# A nanobody against a DUF4440 domain-containing protein

The starting design is a nanobody that sits against a largely helical patch of a DUF4440 domain-containing protein from Actinomycetes. All structures and binding effects described here come from prediction, not measurement.

Target sequence: MTQAQELDIDAIKATISELENKRYTAIVDGDLDTFASCCHPNLVYTHSDGSRDTVDSYLNKVTSGFYVYHRIDHPTEDILVSGDTAIVVGEMNASITANGNEKELVNNSIAVWVKENDQWLLLAYQPTPRPSH

Starting nanobody: QVQLVESGGGLVQAGGSLRLSCAASGSISSLALMGWYRQAPGKERELVAAISIKGTFAYYADSVKGRFTISRDNAKNTVYLQMNSLKPEDTAVYYCAAREKGSPTPYWGQGTQVTVSS

Here is the predicted structure of the unmutated complex.
Amino acid sequence: MTQAQELDIDAIKATISELENKRYTAIVDGDLDTFASCCHPNLVYTHSDGSRDTVDSYLNKVTSGFYVYHRIDHPTEDILVSGDTAIVVGEMNASITANGNEKELVNNSIAVWVKENDQWLLLAYQPTPRPSH
Amino acid sequence: QVQLVESGGGLVQAGGSLRLSCAASGSISSLALMGWYRQAPGKERELVAAISIKGTFAYYADSVKGRFTISRDNAKNTVYLQMNSLKPEDTAVYYCAAREKGSPTPYWGQGTQVTVSS
């Protein structure tokens, strides 16, 4: 790997880290325009209970108050870059209200970002409940 | 603090149209969403439609989809609800609501009565 290729990968990882922060902050803030701007139109959004949403159906649930995010901690363990694909390996630990029920989420997560037309967009997201330690 | 002033309610025959307005004033820079709720006698208040502050995302309840349109005039900080093909079951007090970024508690307007006669 050349020095120029290493710098490109590091720049991509920095961009993806900023976008991860942006999308999570937007959802906590209820800033639906910003969250949607991060999303690929074909996004598959999977919840830790196994249910799935599109961008539109997910944002409808946030707008209606079905999902309210009070706090999200999302430490990144690794960012894997391959061509125009970046995969975030991390955690999603959150205090939420879902359908009127307060919950604490403790998840490992995978987020898949793709670059199209010089823009990185979230294409897939899936958390998985972590086992008790 | 945010103040919300609704207007445009009234009595209309089934199949008719009304346009509700909600003007926002005060500390409006922190708003993330504005929308309309309604409450019929003996029922819980329900979300009817909402629009993001930039106006690029709008939500509609299934019961009004295709008949109601929410829009926003950013220069006037005003949100509109165009209600077409009104039905007697749309009869309710309609409340404007606004939510700040990061806050679960909306500001509420005083409400405006919409009555749809058969």

Numbering is sequential along each chain, not by an antibody scheme, and residues are the nanobody's unless assigned to the target.

The CDR2 loop gathers around target Asp33, hydrogen bonding to it through Ser52, Thr56 and the backbone of Lys54. Phe57 rests on target Leu32 and Leu59, Tyr59 on target Asn60 and Thr63, and framework Leu47 on target Thr63 and Ser64. In CDR3, Lys101 lies against target Asp29, whose backbone hydrogen bonds with that of Gly102.

Each mutant is built on and compared with the best design so far, called the template.

## The loops facing target Leu32, Asp33 and Thr63

Our model estimates that changing tyrosine 59 to arginine and lysine 101 to valine greatly diminishes binding. The mutant gives up the ring on target Asn60 and Thr63 and the positive charge beside target Asp29, and no reliable pose emerges. Either loss could be responsible.

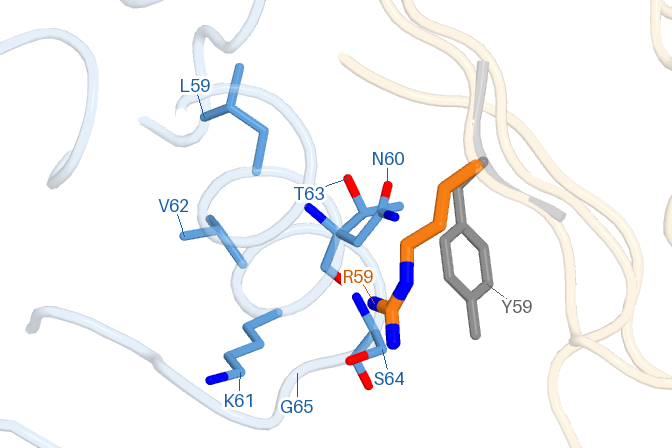
Tyrosine 59 to arginine, overlaid on the template pose near target Asn60 and Thr63, with the old side chain gray, the new one orange and target residues blue. In every panel, a dashed line is a polar contact in that particular model; only those that persist from model to model count as bonds in the text.

The expected effect of leucine 33 to histidine with threonine 56 to asparagine is much weaker binding. Leu33 only grazes target Gly30 and Leu32, while Thr56 bonds to target Asp33. An amide may not reproduce the hydroxyl's geometry, and histidine may be too polar for its neighbors.

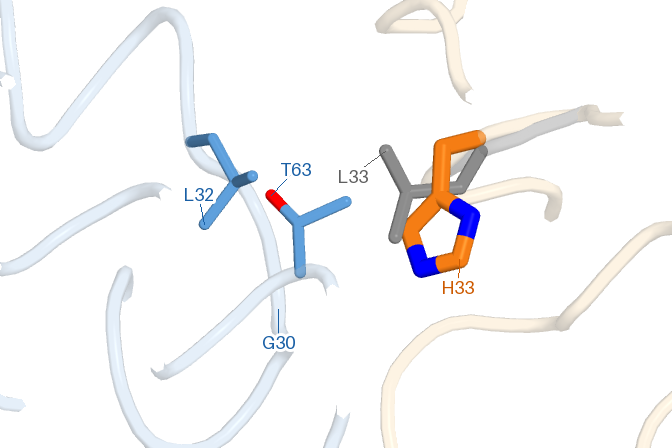
Leucine 33 to histidine, overlaid on the template pose beside target Gly30, Leu32 and Thr63.

With alanine 50 to glutamine and phenylalanine 57 to glycine installed, the nanobody is predicted to be a far inferior binder. Glycine leaves no side chain to meet target Leu32 and Leu59, and glutamine may crowd target Thr63, which Ala50 just reaches.

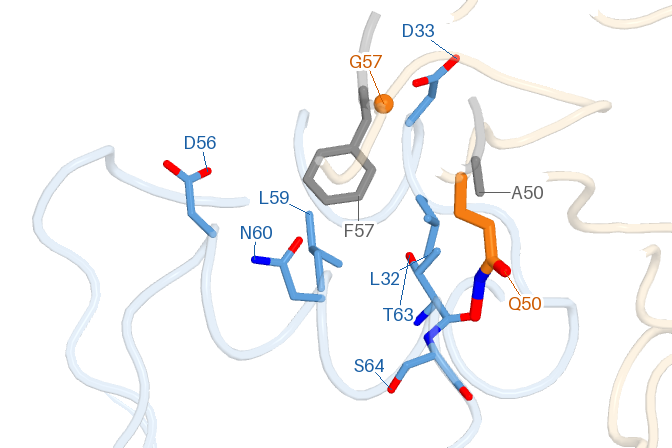
Phenylalanine 57 to glycine and alanine 50 to glutamine, with target Leu32, Leu59 and Thr63.

Relative to the template, phenylalanine 57 to tryptophan with tyrosine 59 to aspartate makes the modelled interaction much weaker. The larger ring may not fit against the target's leucines, and a short carboxylate is probably a poor substitute for tyrosine's broad face.

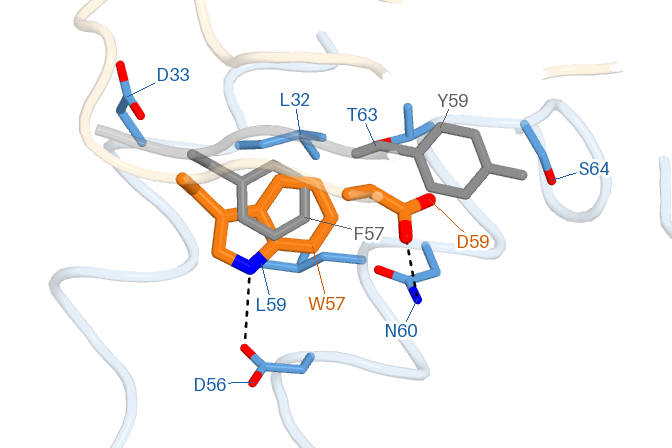
Phenylalanine 57 to tryptophan and tyrosine 59 to aspartate, with target Leu32, Leu59, Asn60 and Thr63.

For the mutant with threonine 56 to serine and phenylalanine 57 to serine, predicted binding improves greatly. Ser56 keeps the hydrogen bond to target Asp33, adds one from its backbone and packs against that residue. Ser57 still touches target Leu32 and Leu59 and now hydrogen bonds to target Thr63, against which Leu33 replaces Leu47. Small hydroxyl side chains plausibly let the loop settle closer, though neither mutation is tested alone. This mutant becomes the template.

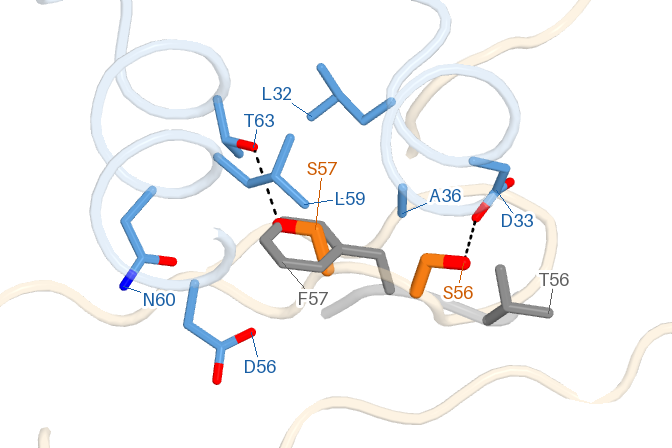
Phenylalanine 57 to serine and threonine 56 to serine, with target Leu32, Asp33, Leu59 and Thr63.

By our model's estimate, serine 57 to threonine with arginine 99 to histidine sharply reduces binding. Threonine retains a hydroxyl, but its methyl group may disturb the bond to target Thr63. Arg99 only brushes target Asp29 and Gly30, so its contacts say little about its share of the loss.

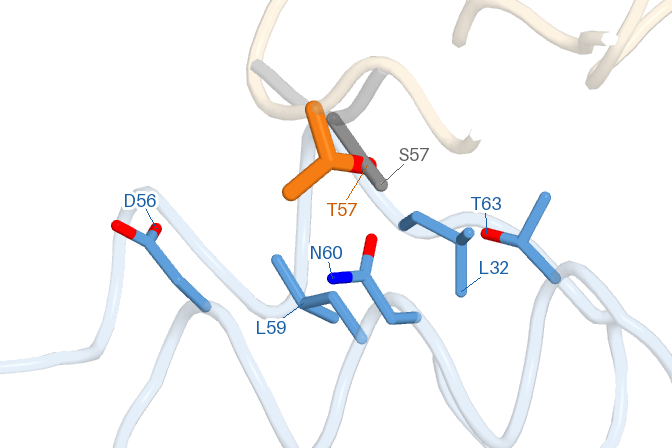
Serine 57 to threonine, placed on the template pose among target Leu32, Leu59 and Thr63.

The predicted effect of serine 52 to glutamate with tyrosine 59 to tryptophan is far weaker binding. Glutamate replaces a hydrogen-bond partner of target Asp33 with a like charge, which probably repels it. Tryptophan may also be too bulky for the site on target Asn60, Thr63 and Ser64.

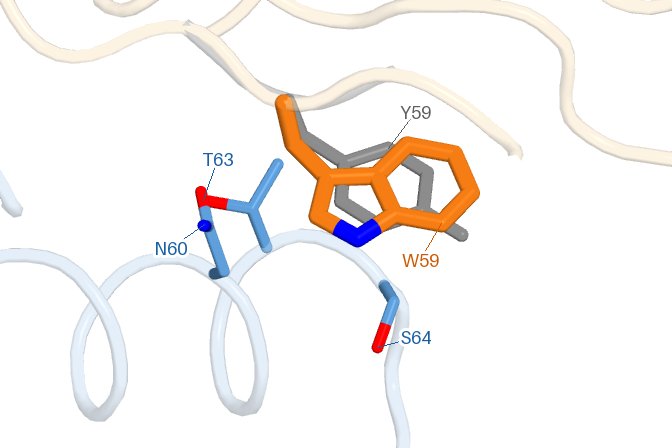
Tyrosine 59 to tryptophan, overlaid on the template pose at target Asn60, Thr63 and Ser64.

Carrying alanine 58 to proline and glycine 102 to phenylalanine, the nanobody is expected to bind much more poorly. Ala58 scarcely meets target Asn60, whereas Gly102 pairs with the backbone of target Asp29. Both mutations restrict backbone geometry and may distort their loops.

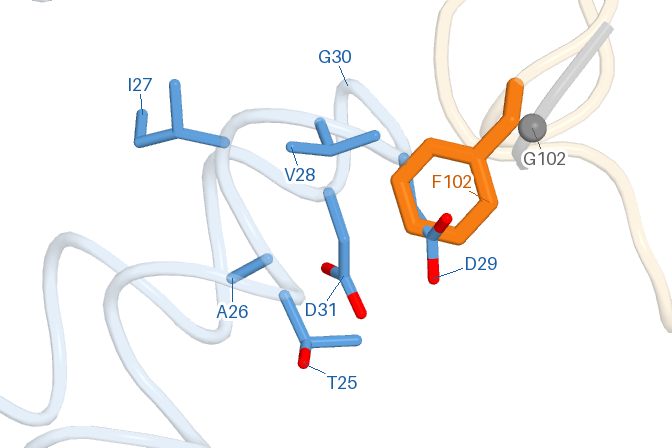
Glycine 102 to phenylalanine, placed on the template pose near target Val28, Asp29 and Gly30.

Against the template, serine 52 to aspartate, isoleucine 53 to threonine, tyrosine 59 to phenylalanine and glutamate 100 to threonine together make the computed interaction far weaker. Ser52 and the Ile53 backbone both bond to target Asp33, so repulsion is again plausible. The effect of losing tyrosine's hydroxyl cannot be separated from the rest.

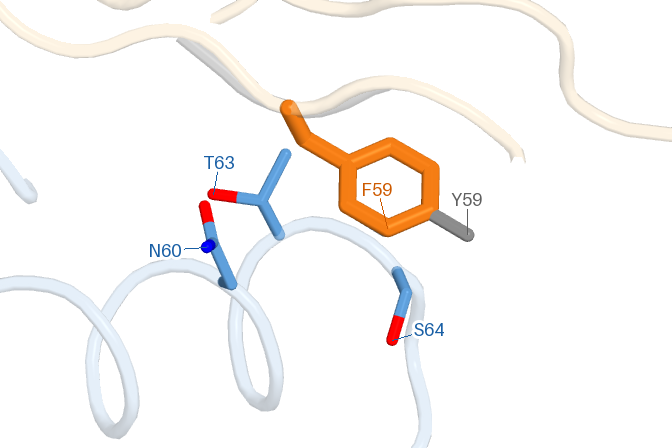
Tyrosine 59 to phenylalanine, overlaid on the template pose at target Asn60, Thr63 and Ser64.

For the mutant combining lysine 54 to leucine, glycine 55 to histidine, alanine 58 to histidine and tyrosine 59 to glutamine, predicted binding deteriorates severely. The histidines add bulk where small residues skim target Asp33 and Asn60, and the aromatic ring at 59 is gone. Crowding or lost packing could each explain the result.

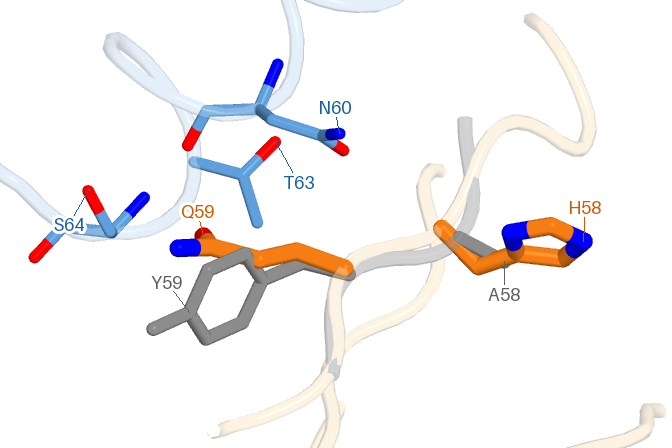
Tyrosine 59 to glutamine and alanine 58 to histidine, placed on the template pose by target Asn60, Thr63 and Ser64.

## The surface from target Asp29 to Leu32 and the neighboring helix

Our model estimates that leucine 33 to phenylalanine with lysine 54 to leucine boosts binding. Where Leu33 rests only on target Thr63, Phe33 spans target Gly30, Leu32, Val62 and Thr63. Position 54 leaves target Asp33 to lie against target Asp31.

The pose shifts as well. Ser52 and Ile53 lose their hydrogen bonds to target Asp33, and Ser56 its packing there. In exchange, Ser52 meets target Leu32, Ala50 meets target Thr63, and Arg99 hydrogen bonds to that threonine's backbone. A ring covering a largely nonpolar patch is an attractive explanation, although Leu54 may contribute. Both mutations enter the template.

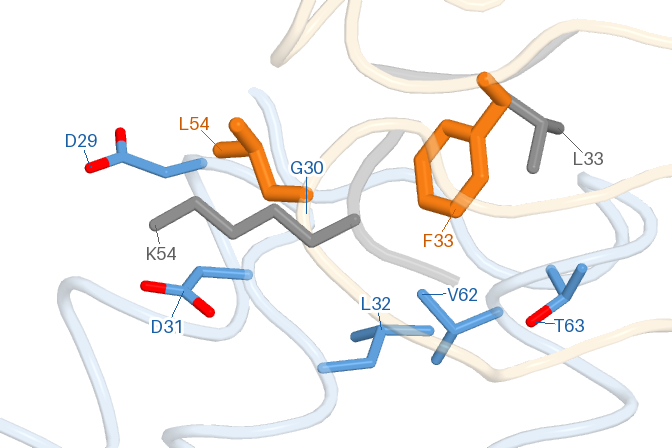
Leucine 33 to phenylalanine and lysine 54 to leucine, with the old binder laid onto the new pose, near target Gly30, Asp31, Leu32, Val62 and Thr63.

The expected effect of leucine 54 to arginine with alanine 58 to threonine is that binding stays about the same. Arg54 forms a salt bridge with target Asp31, and the Thr58 backbone bonds to target Asn60. However, Ser52 leaves target Leu32 and Ser57 loses its bond to target Thr63. Gains and losses appear to cancel, and the template is retained.

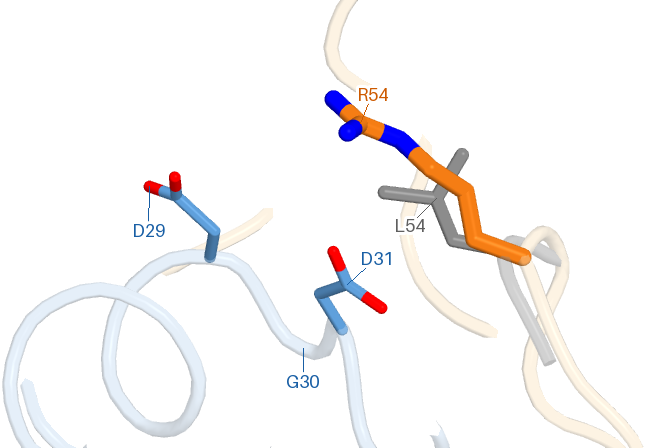
Leucine 54 to arginine beside target Asp29, Gly30 and Asp31.

With alanine 50 to leucine, serine 52 to valine, tyrosine 59 to serine and serine 103 to arginine installed, the nanobody is modelled as a far inferior binder. Ala50 and Ser52 already touch target Thr63 and Leu32, respectively, so larger groups may not fit. Serine is also unlikely to cover target Thr63 and Ser64 as Tyr59 does.

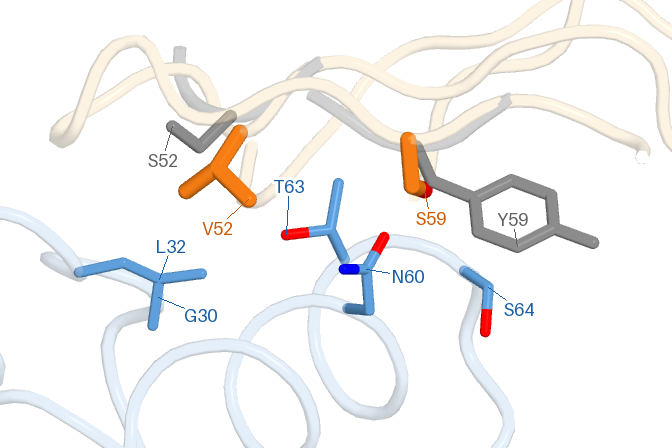
Tyrosine 59 to serine and serine 52 to valine, overlaid on the template pose with target Leu32, Thr63 and Ser64.

Relative to the template, alanine 50 to glycine, serine 57 to histidine, arginine 99 to glycine and lysine 101 to alanine greatly weaken the predicted interaction. The first three replace partners of target Thr63, and the last removes the salt bridge that Lys101 now makes with target Asp29. No single loss can be blamed.

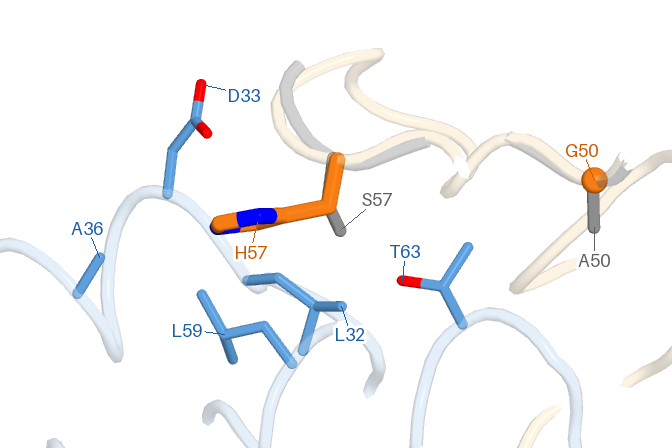
Serine 57 to histidine and alanine 50 to glycine, placed on the template pose with target Leu32, Leu59 and Thr63.

For the mutant with serine 52 to glycine and serine 103 to glycine, computed binding falls steeply. Ser52 rests on target Leu32, while Ser103 hardly reaches target Val68 and His70. These modest contacts do not explain so large an effect, though added loop flexibility might.

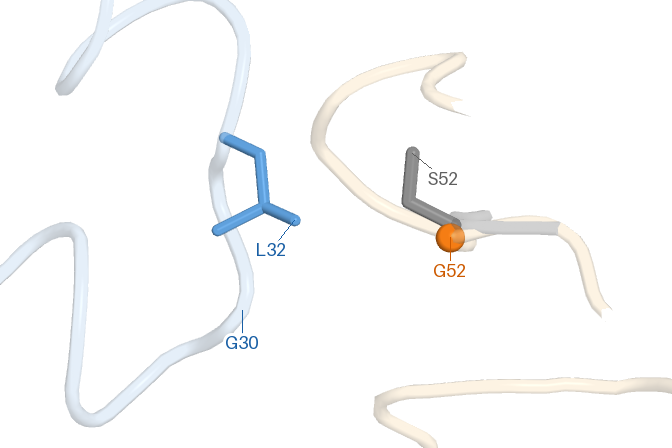
Serine 52 to glycine, overlaid on the template pose near target Gly30 and Leu32.

## CDR3 and the rim of the site

Our model estimates that alanine 32 to asparagine, tyrosine 59 to arginine, lysine 101 to histidine and serine 103 to leucine greatly diminish binding. Histidine, mostly neutral, is unlikely to preserve the salt bridge to target Asp29, and the ring on target Thr63 and Ser64 is lost again. Ala32 and Ser103 have only marginal contacts to lose.

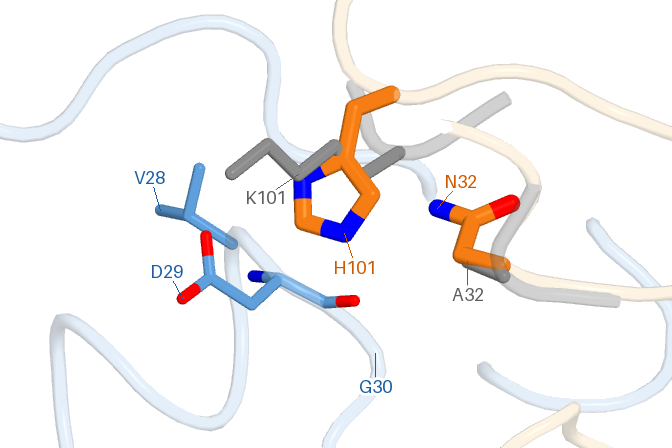
Lysine 101 to histidine and alanine 32 to asparagine, placed on the template pose by target Val28, Asp29 and Gly30.

The predicted effect of serine 56 to histidine with arginine 99 to leucine is much weaker binding. Histidine may be too large to bond to target Asp33 as Ser56 does, and leucine's side chain cannot donate a hydrogen bond to the backbone of target Thr63.

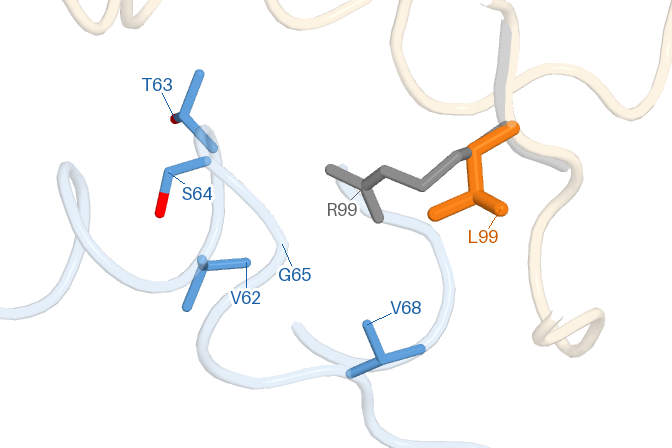
Arginine 99 to leucine, overlaid on the template pose near target Val62, Thr63 and Ser64.

With isoleucine 28 to threonine, leucine 54 to arginine, alanine 58 to threonine and proline 104 to alanine installed, the nanobody is predicted to be a superior binder. The Thr58 backbone again bonds to target Asn60, but Arg54 now only skims the stretch around target Asp31. Ala104 keeps proline's contacts with target Val68 and Thr97 but not His70, and position 28 has no lasting contact before or after.

Because the mutations at 54 and 58 are roughly neutral as a pair, the gain seems to need Thr28, Ala104 or both. The contacts do not show why. All four mutations are kept.

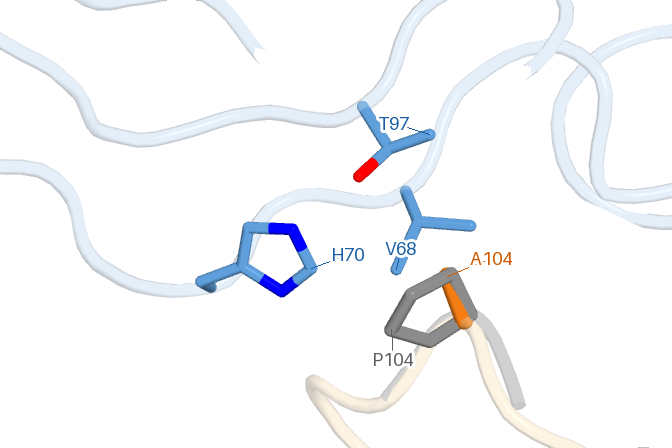
Proline 104 to alanine with target Val68, His70 and Thr97.

## The interface as a whole

This last mutant is the best design and is predicted to bind far better than the starting nanobody. It carries Thr28, Phe33, Arg54, Ser56, Ser57, Thr58 and Ala104.

Final nanobody: QVQLVESGGGLVQAGGSLRLSCAASGSTSSLAFMGWYRQAPGKERELVAAISIRGSSTYYADSVKGRFTISRDNAKNTVYLQMNSLKPEDTAVYYCAAREKGSATPYWGQGTQVTVSS

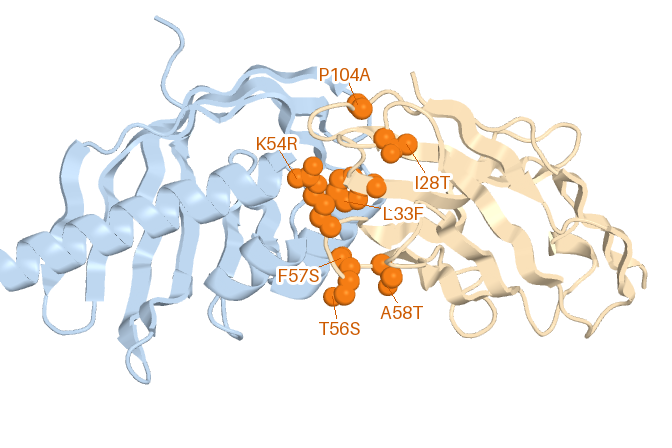
The final complex, with the target pale blue, the binder pale orange and the side chains that differ from the start as orange spheres.

The predictions favor a binder that surrounds target Leu32 and Thr63 with aromatic rings and small side chains. Phe33 covers both residues along with target Gly30 and Val62, and Tyr59 lies across target Asn60, Thr63 and Ser64. Small residues suit the close approaches: Ala50 and Ser52 for packing, and Ser56 and Ser57 for hydrogen bonds to target Asp33 and Thr63. In CDR3, long basic side chains are favored, with Arg99 reaching the backbone of target Thr63 and Lys101 pairing with target Asp29. At the rim, the Gly102 backbone now bonds to target His70, and Ala104 rests on target Val68 and Thr97. Position 54 accepts either leucine or arginine.

The predictions disfavor acidic residues at 52, added bulk at 50 or 56, and replacement of Ser57, Tyr59, Arg99 or Lys101. These cautions are inferences, since each comes from mutants that carry more than one change and cannot be placed reliably on the target.